# Reading a nanobody interface one edit at a time

The target is a single-stranded DNA-binding protein, one of a family that coats exposed single-stranded DNA; the sequence used may be only one domain of it. The binder is a nanobody, numbered straight along its chain rather than by an antibody scheme.

Target: MSTIKNHVQLIGNVGQKPIITNLENDKKVARLSLATNENYKNNKGEKQTDTNWHSIVAWGKIEGIIEEFVYQGKKIGIAGKLKTRNYESKGGEKQYVTEIIVNEILLLKGNSNK

Starting nanobody: EVQLVESGGGLVQPGGSLRLSCAASGRTDGVYKMGWYRQAPGKGRELVAGIRSSGRVTGYADSVKGRFTISRDNAKNTLYLQMNSLRPEDTAVYYCAFEKLRDYGDYYVVDDYWGQGTLVTVSS

In silico complex, binder last:
């Protein structure tokens, strides 16, 4: 099944304001970070929050929706695929980053998490 | 639920002008952005011009700046593209598209609506 090969669905809150970059041929890309929180109790019964940050990339229509409606702290749902790329750090070492290339977005009602 | 019908395409000589129209009907509440796109043979569809429901122009493709003007008439629910100083490379099928926020109770989704297109041919 094609979706089981590479498919991600997340609901979370946007970190800082999305970064919109204009590229050649009138193309744009949107980049943002998305926080997902998992609440649990530790062995002592104390409430804890595990926060994971996800790198989100969008092109085309989804970029336009992000540019228009997505702001710092906004709650959104996304679906997409994982993609790993590399780059060379200032020290000359190859670095790897995994991004989610978004193909579907939901604009959840309400401001950031209560 | 939004229906779009383009008109105004045709054959025109280089340097000529055409005015495209896009008539919208159906449930247009929630439309926030409208635009003209074009697709030449063998190429992908590209944005030509965009405008918000407020009337604010969001931009033009570099290839058409200074020659094309997007506008709208809210009373007639109609989007226009005035095309001046036409060139052979403007030959394409032109599409209008509306973007609408659809309310699903707990969240919004952005839906696209497209017309069937109108052919513009710029040739001697």
């Amino acid at each position: 099944m094609s979706t089981i090969k590479n498919h991600v669905q997340l609901i979370g809150n946007v970190g800082q304001k999305p970064i919109i970059t204009n590229l050649e041929n009138d193309k744009k890309v949107a980049r943002l970070s998305l926080a997902t929180n998992e609440n649990y109790k530790n062995n002592k019964g104390e409430k804890q929050t595990d926060t994971n940050w996800h790198s989100i990339v969008a092109w085309g229509k989804i970029e336009g929706i992000i540019e228009e409606f997505v702001y710092q702290g906004k709650k959104i749902g996304i679906a997409g695929k994982l993609k790993t790329r590399n780059y060379e750090s200032k020290g000359g070492e190859k670095q790897y980053v995994t991004e989610i290339i978004v193909n579907e977005i939901l604009l959840l009602k309400g401001n950031s998490n209560k | 639920e939004v229906q779009l019908v383009e008109s105004g395409g045709g054959l025109v000589q280089p340097g000529g002008s055409l005015r495209l129209s896009c008539a919208a009907s159906g449930r247009t509440d929630g439309v926030y952005k409208m635009g003209w796109y074009r697709q030449a043979p063998g190429k992908g569809r590209e944005l030509v011009a965009g405008i918000r429901s407020s009337g604010r122009v969001t931009g033009y493709a570099d290839s058409v700046k200074g020659r094309f003007t997007i506008s709208r008439d809210n009373a007639k629910n109609t989007l226009y593209l005035q095309m001046n100083s036409l060139r052979p490379e403007d030959t394409a099928v032109y599409y209008c598209a509306f973007e609408k926020l659809r309310d699903y109770g707990d969240y919004y989704v952005v839906d696209d609506y497209w017309g069937q297109g109108t052919l513009v041919t710029v040739s001697s």

Every structure and every effect on binding described here comes from a structure prediction model, not from a laboratory test.

In the starting model, the nanobody covers two neighboring surfaces. One is a target helix presenting Lys61, Gly64, Ile65, Glu68 and Phe69. The other is a target strand, Glu104 to Leu108, which runs into Lys109. Binder Tyr32 in CDR1 rests on Glu68 and Phe69, while Arg52 in CDR2 forms a salt bridge with Glu68. CDR3 does the most: Leu101 and Val110 cover Phe69, Val110 also reaches Ile65, and Tyr107 sits against Leu106 and Leu108. Tyr108 pairs backbone to backbone with target Leu107. Asp103 and Asp112 form salt bridges with target Lys109 and Lys61. Near the target's Asn25–Asp26 loop, binder Asp62 places a second negative charge close to Asp26.

Each round tried one or two edits on the current lead, the strongest predicted design so far.

## CDR3 along the target strand, CDR2 near the loop

Round 1 combined p.Gly59Phe in CDR2 with p.Val109Lys in CDR3. When the pair was modeled, the complex with the target was predicted to be stabilized, and both edits were carried forward. Val109 had made only marginal contact with target Leu106. Lys109 lay against that leucine and added a salt bridge with Glu104, a sensible match of opposite charges. Phe59 now touched Asp26, where Gly59 had no lasting contact. A backbone pairing between binder Asp106 and target Lys109 dropped out. The pair alone cannot show which edit mattered.

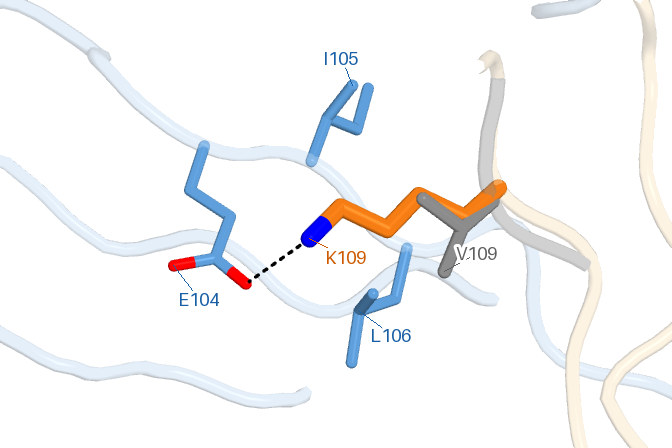
Close-up of p.Val109Lys with target residues Glu104, Ile105 and Leu106; the old side chain is gray, the new one orange and the target blue. Each close-up shows one of several predicted models, with close polar atoms joined by dashes; the discussion ignores those that don't recur across predictions.

Round 2 combined p.Asp106His and p.Tyr108Asn, both in CDR3. With them applied, predicted binding was greatly reduced, so the lead stayed as it was. Asp106 had been only marginally in contact with Leu108 and Lys109, but Tyr108 lay on Leu107 and Lys109 and paired with Leu107 through its backbone. The variant had no reliable modeled placement, so its contacts cannot be read. Losing the large aromatic ring at 108 may have contributed.

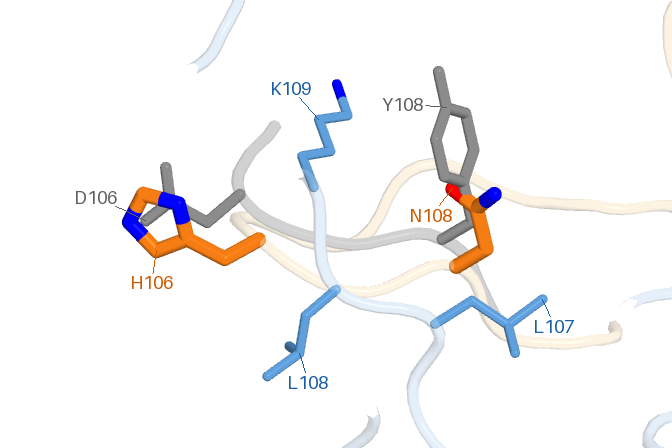
Close-up of p.Tyr108Asn and p.Asp106His, laid onto the earlier design's pose, with target Leu107, Leu108 and Lys109.

Round 3 combined p.Phe59Tyr in CDR2 with p.Val110Met in CDR3. Introduced into the current lead, they produced a predicted loss in binding, and neither was kept. Tyr59 gave up the contact with Asp26. Met110 still covered Ile65 and Phe69, as Val110 had, and the Asp106 backbone pairing with Lys109 returned. The contacts therefore don't fully explain the loss, and the two edits were not separated.

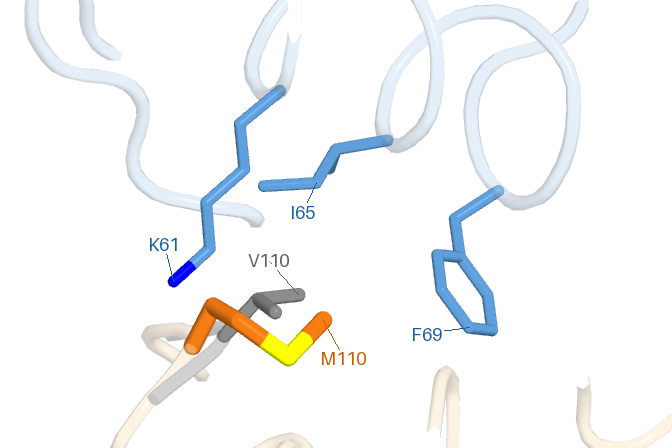
Close-up of p.Val110Met with target Lys61, Ile65 and Phe69.

## CDR1 and CDR2 over the helix

Round 4 combined p.Tyr32Trp in CDR1 with p.Arg52Lys in CDR2. The complex bearing both was predicted to be tighter than the current lead, and both were carried forward. Trp32 covered the same residues as Tyr32, Glu68 and Phe69, and Lys52 kept the salt bridge with Glu68. Elsewhere, binder Lys65 gained a salt bridge with Asp26 and Asp106 regained its backbone pairing with Lys109, while Val110 lost touch with Phe69. Tryptophan's larger aromatic surface may have helped, though the lysine swap came with it.

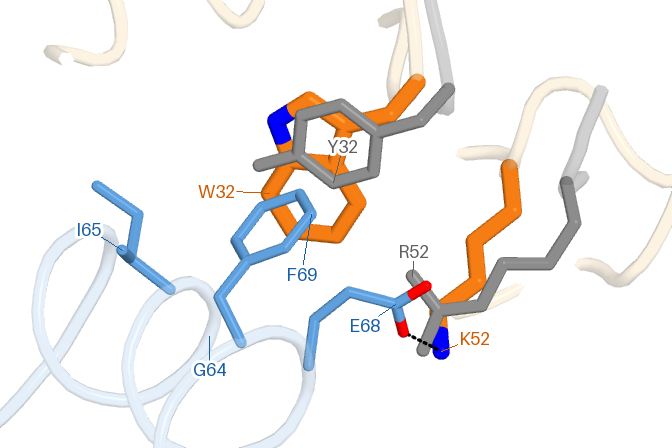
Close-up of p.Tyr32Trp and p.Arg52Lys with target Gly64, Ile65, Glu68 and Phe69.

Round 5 combined p.Lys52Arg in CDR2 with p.Asp103Gln in CDR3. Computed for this pair: weaker binding to the target, so the lead was unchanged. Arg52 held the salt bridge with Glu68 just as Lys52 had. Gln103 still touched target Lys109 but, being uncharged, could not form Asp103's salt bridge. Gly105's backbone hydrogen bond to Lys109 and the Lys65–Asp26 salt bridge also disappeared. The lost charge at 103 is a plausible cause, not an isolated one.

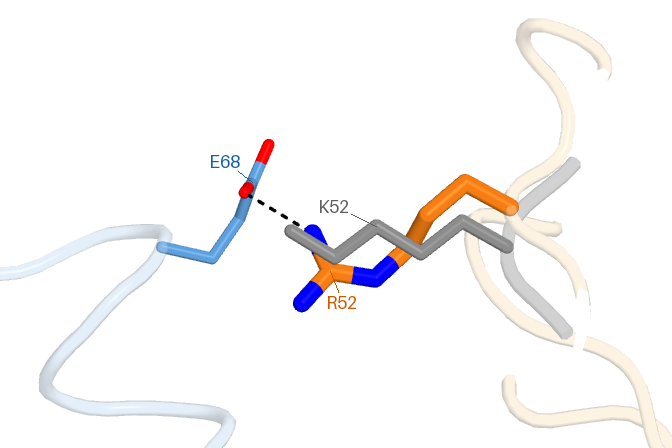
Close-up of p.Lys52Arg with target Glu68.

## The middle of CDR3

Round 6 tested p.Tyr108Phe alone. When it was modeled, the complex was predicted to be essentially unaffected, and the edit was not adopted. Phe108 kept both the backbone pairing with Leu107 and the contact with target Lys109. The ring appears to matter more than the tyrosine's hydroxyl, which is all this edit removes.

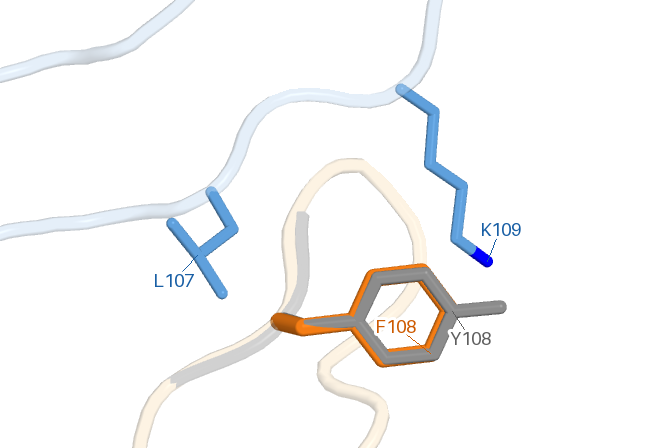
Close-up of p.Tyr108Phe with target Leu107 and Lys109.

Round 7 combined p.Tyr108Phe with p.Lys109Gly. With both applied, binding was predicted to be greatly reduced, and the lead stood. Phe108 again kept its pairing and its contacts. Gly109, having no side chain, lost both the salt bridge with Glu104 and the contact with Leu106. Since p.Tyr108Phe had been neutral by itself, the loss points to position 109.

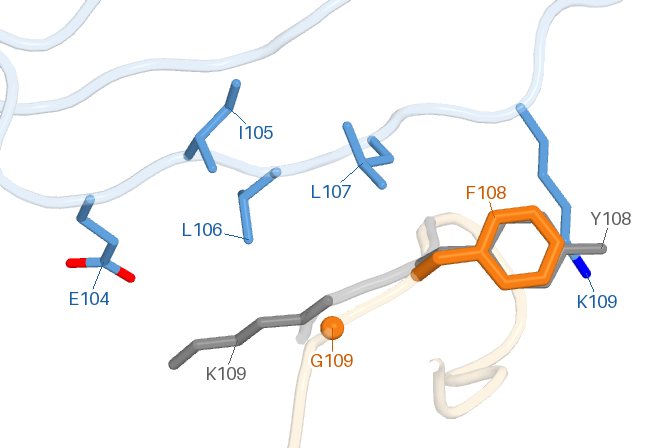
Close-up of p.Tyr108Phe and p.Lys109Gly with target Glu104, Ile105, Leu106, Leu107 and Lys109.

Round 8 tested p.Leu101Glu alone. Introduced into the current lead, it produced a large predicted loss in binding and was dropped. Leu101 had rested on Phe69, one greasy side chain against another. The model could not settle on a pose for the variant, but a charged glutamate is a poor replacement against that phenylalanine, which probably accounts for much of the loss.

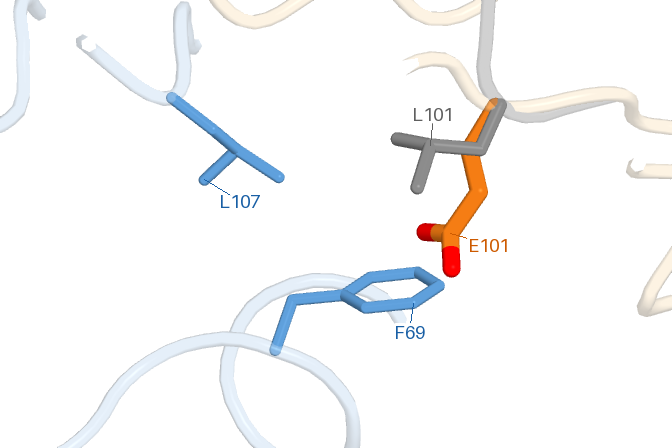
Close-up of p.Leu101Glu, laid onto the earlier design's pose, with target Phe69 and Leu107.

## CDR1 and CDR3 on both surfaces

Round 9 combined p.Trp32Asp in CDR1 with p.Val110Ile in CDR3. The complex bearing both was predicted to be far looser than the current lead, which was retained. Trp32 had covered Glu68 and Phe69; Asp32 instead brought a negative charge close to the negative Glu68. Ile110 kept Ile65 and touched Phe69 as well, while the Lys65–Asp26 salt bridge vanished. The contacts implicate Asp32, although the round did not isolate it.

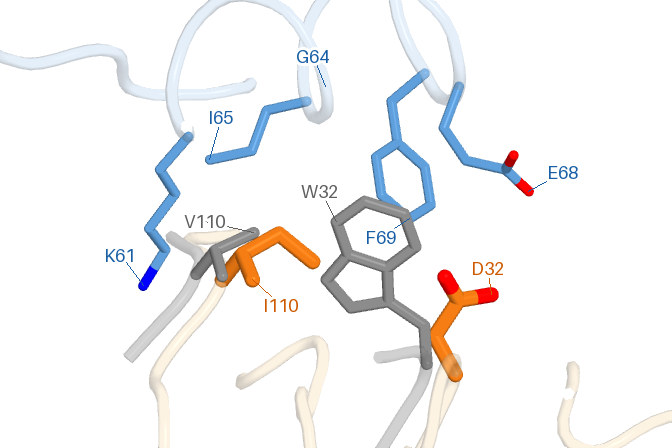
Close-up of p.Trp32Asp and p.Val110Ile with target Lys61, Gly64, Ile65, Glu68 and Phe69.

Round 10 combined p.Gly105Asn and p.Val110Ser in CDR3. Computed for this pair: much weaker binding to the target, so neither was kept. Gly105 had made a backbone hydrogen bond to target Lys109, and Val110 had covered Ile65. No dependable contacts could be read from the variant. Serine is smaller and more polar than valine, so it likely suits Ile65 less well, but the share owed to each edit is unknown.

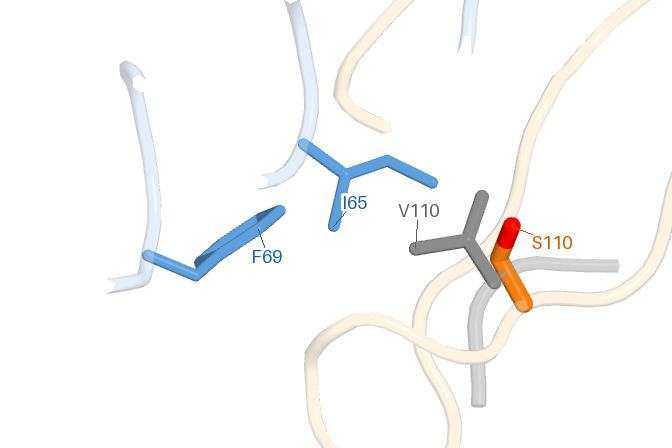
Close-up of p.Val110Ser, laid onto the earlier design's pose, with target Ile65 and Phe69.

Round 11 combined p.Tyr107Lys and p.Tyr108Lys, side by side in CDR3. When they were modeled, the complex was predicted to be strongly destabilized, and the lead did not change. Lys107 kept Leu106 but lost Leu108. Lys108 kept the backbone pairing with Leu107 but no longer lay on Lys109. Binder Asp103 and Gly105 also lost their links to that same lysine. Two added positive charges close to target Lys109 may explain part of this.

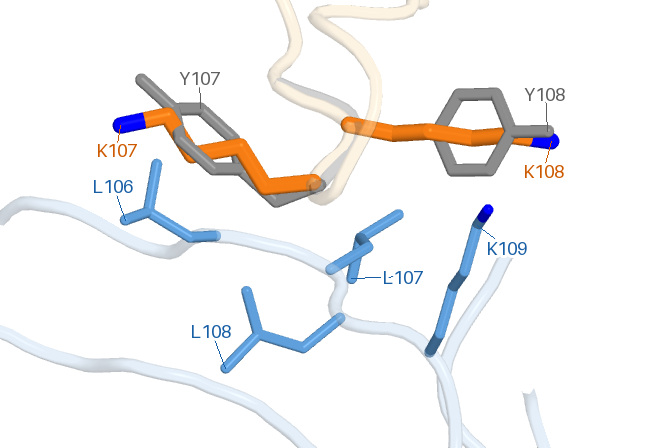
Close-up of p.Tyr107Lys and p.Tyr108Lys with target Leu106, Leu107, Leu108 and Lys109.

## Position 33 in CDR1

Round 12 tested p.Lys33Arg alone. With it applied, predicted binding was enhanced, and Arg33 joined the lead. Lys33 had no lasting contact with the target, whereas the Arg33 side chain formed a hydrogen bond to the backbone of Lys61. That new bond is the likeliest reason for the gain.

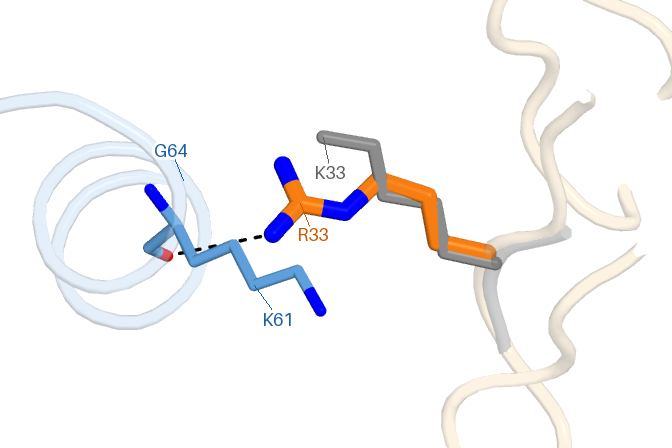
Close-up of p.Lys33Arg with target Lys61 and Gly64.

Round 13 combined p.Trp32Tyr with p.Arg33Tyr. Introduced into the current lead, they produced a large predicted loss in binding, so the lead kept Trp32 and Arg33. Trp32 had by now spread over Gly64, Ile65, Glu68 and Phe69; Tyr32 covered only the last two. Tyr33 lost the hydrogen bond to Lys61's backbone. Less aromatic cover and a missing bond both fit the result.

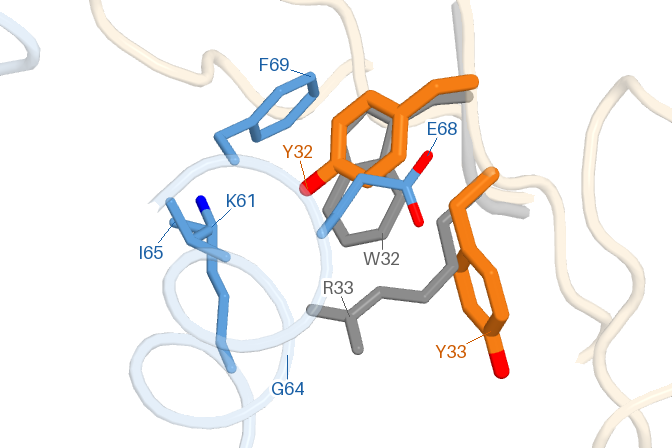
Close-up of p.Trp32Tyr and p.Arg33Tyr with target Lys61, Gly64, Ile65, Glu68 and Phe69.

Round 14 combined p.Arg33Tyr in CDR1 with p.Gly105Asp in CDR3. The complex bearing both was predicted to be looser than the current lead, and neither edit was taken up. Tyr33 again lacked the bond to Lys61's backbone. Asp105 preserved the backbone hydrogen bond to target Lys109, and binder Glu99 gained contact with Lys61. The lost Arg33 bond is the clearest deficit, though Asp105 may also have contributed.

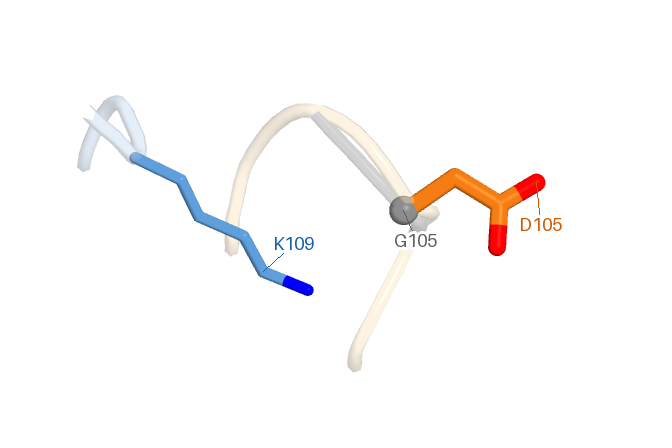
Close-up of p.Gly105Asp with target Lys109.

Round 15 tested p.Arg33Gly alone. Computed for this edit: much weaker binding to the target, and Arg33 stayed. Gly33 has no side chain with which to replace the bond to Lys61's backbone. The Lys52–Glu68 salt bridge and Phe59's contact with Asp26 went too, so the damage seems to reach beyond one position.

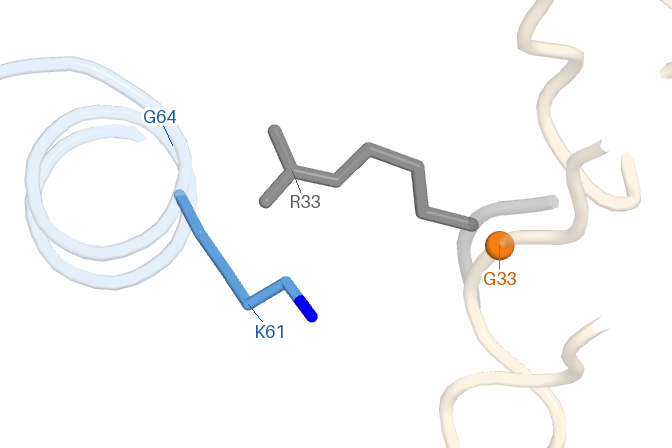
Close-up of p.Arg33Gly with target Lys61 and Gly64.

## CDR3 again, and CDR2 beside the loop

Round 16 combined p.Leu101Phe and p.Gly105Pro in CDR3. When they were modeled, the complex was predicted to be strongly destabilized, and the lead was left alone. Leu101 had covered Phe69, and Gly105 had supplied a backbone hydrogen bond to target Lys109. The variant's pose was too uncertain to read. Proline has no backbone N–H and is conformationally restricted, which may be part of the problem; Phe101 was not tested separately.

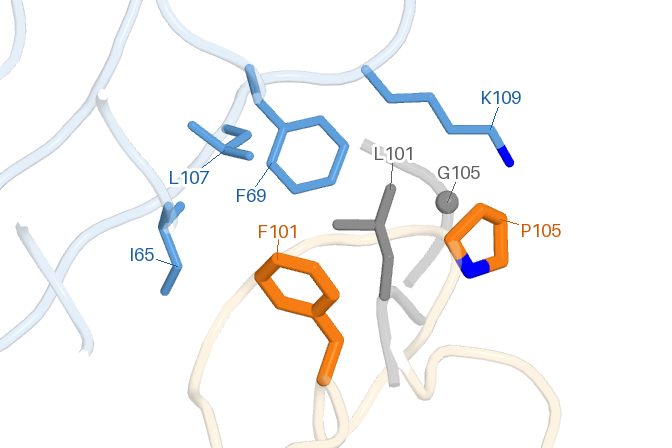
Close-up of p.Leu101Phe and p.Gly105Pro with target Ile65, Phe69, Leu107 and Lys109.

Round 17 combined p.Tyr107Leu and p.Asp112Asn in CDR3. With both applied, binding was predicted to be greatly reduced, and neither went forward. Leu107 still covered Leu106 and Leu108. Asn112, lacking a charge, exchanged Asp112's salt bridge with Lys61 for a hydrogen bond. That weaker link may matter, but so may the loss of tyrosine's ring.

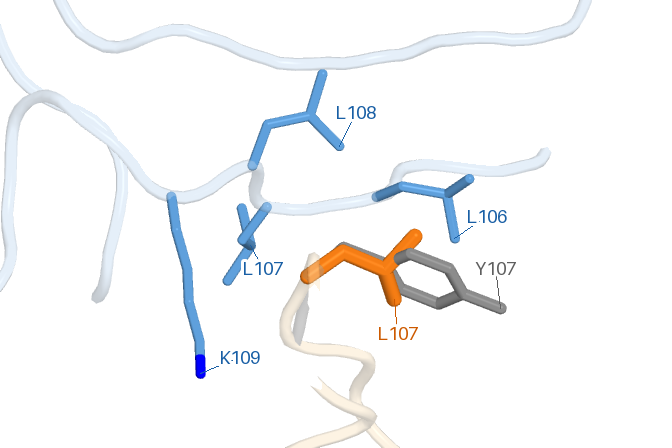
Close-up of p.Tyr107Leu with target Leu106, Leu107, Leu108 and Lys109.

Round 18 tested p.Phe59Gly alone in CDR2. Introduced into the current lead, it produced no meaningful predicted change in binding, and Phe59 was retained. Gly59 only grazed Asp26, where Phe59 had rested on it. That contact therefore seems to add little, which makes Lys109 the likelier source of the gain in round 1.

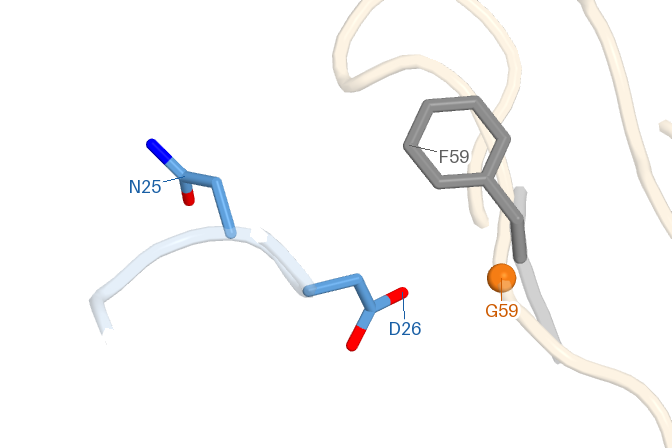
Close-up of p.Phe59Gly with target Asn25 and Asp26.

Round 19 combined p.Tyr107Ile and p.Val110Tyr in CDR3. The complex bearing both was predicted to be far looser than the current lead, which stood. Tyr107 had covered Leu106 and Leu108, and Val110 had covered Ile65. With no trustworthy pose for the variant, the contacts cannot say which change did more harm. The bulkier Tyr110 may fit poorly where valine sat.

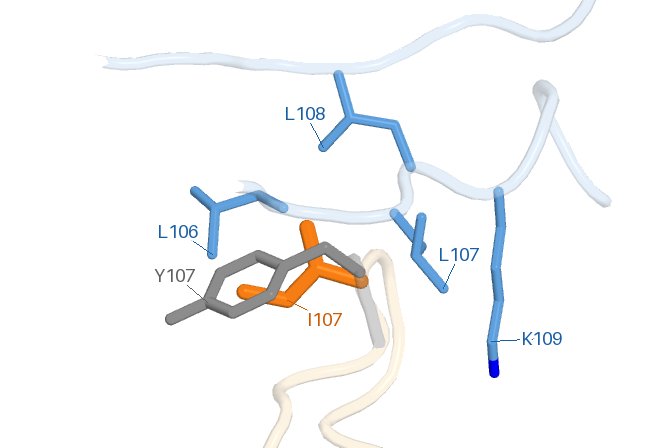
Close-up of p.Tyr107Ile with target Leu106, Leu107, Leu108 and Lys109.

## What this target wants from a binder

The strongest predicted design was the lead set in round 12. It carries Trp32, Arg33, Lys52, Phe59 and Lys109, and is predicted to bind far better than the starting nanobody.

Final nanobody: EVQLVESGGGLVQPGGSLRLSCAASGRTDGVWRMGWYRQAPGKGRELVAGIKSSGRVTFYADSVKGRFTISRDNAKNTLYLQMNSLRPEDTAVYYCAFEKLRDYGDYYKVDDYWGQGTLVTVSS

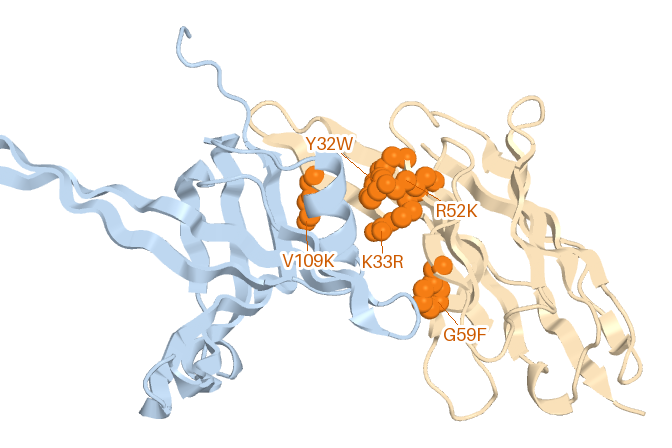
The whole final complex, with the target pale blue, the binder pale orange, and side chains that differ from the start shown as orange spheres.

Over the helix, the predictions favor a broad aromatic at 32, with tryptophan the leading choice, and arginine at 33 to reach Lys61's backbone. Position 52 wants a positive charge facing Glu68; lysine and arginine both keep that salt bridge, and their ranking is unsettled. A negative charge at 32 is best avoided. Leu101 should stay greasy against Phe69, and Val110 is the safest choice beside Ile65, although its replacements were always tested with another edit.

Along the strand, the predictions favor lysine at 109, opposite Glu104 and against Leu106. Position 108 wants an aromatic ring, and phenylalanine serves about as well as tyrosine. Tyr107 is worth keeping over Leu106 and Leu108: lysine, leucine and isoleucine all appeared in much weaker designs, though never alone. Gly105 also looks worth keeping, with the same caution.

Target Lys109 and Lys61 call for negative partners, supplied by Asp103 and Asp112; their uncharged replacements came in weaker pairs. Beside Asp26, position 59 is permissive, so it is a poor place to seek large gains. The broader lesson is that keeping a contact is not enough: several edits preserved their neighbors and still came with a predicted loss.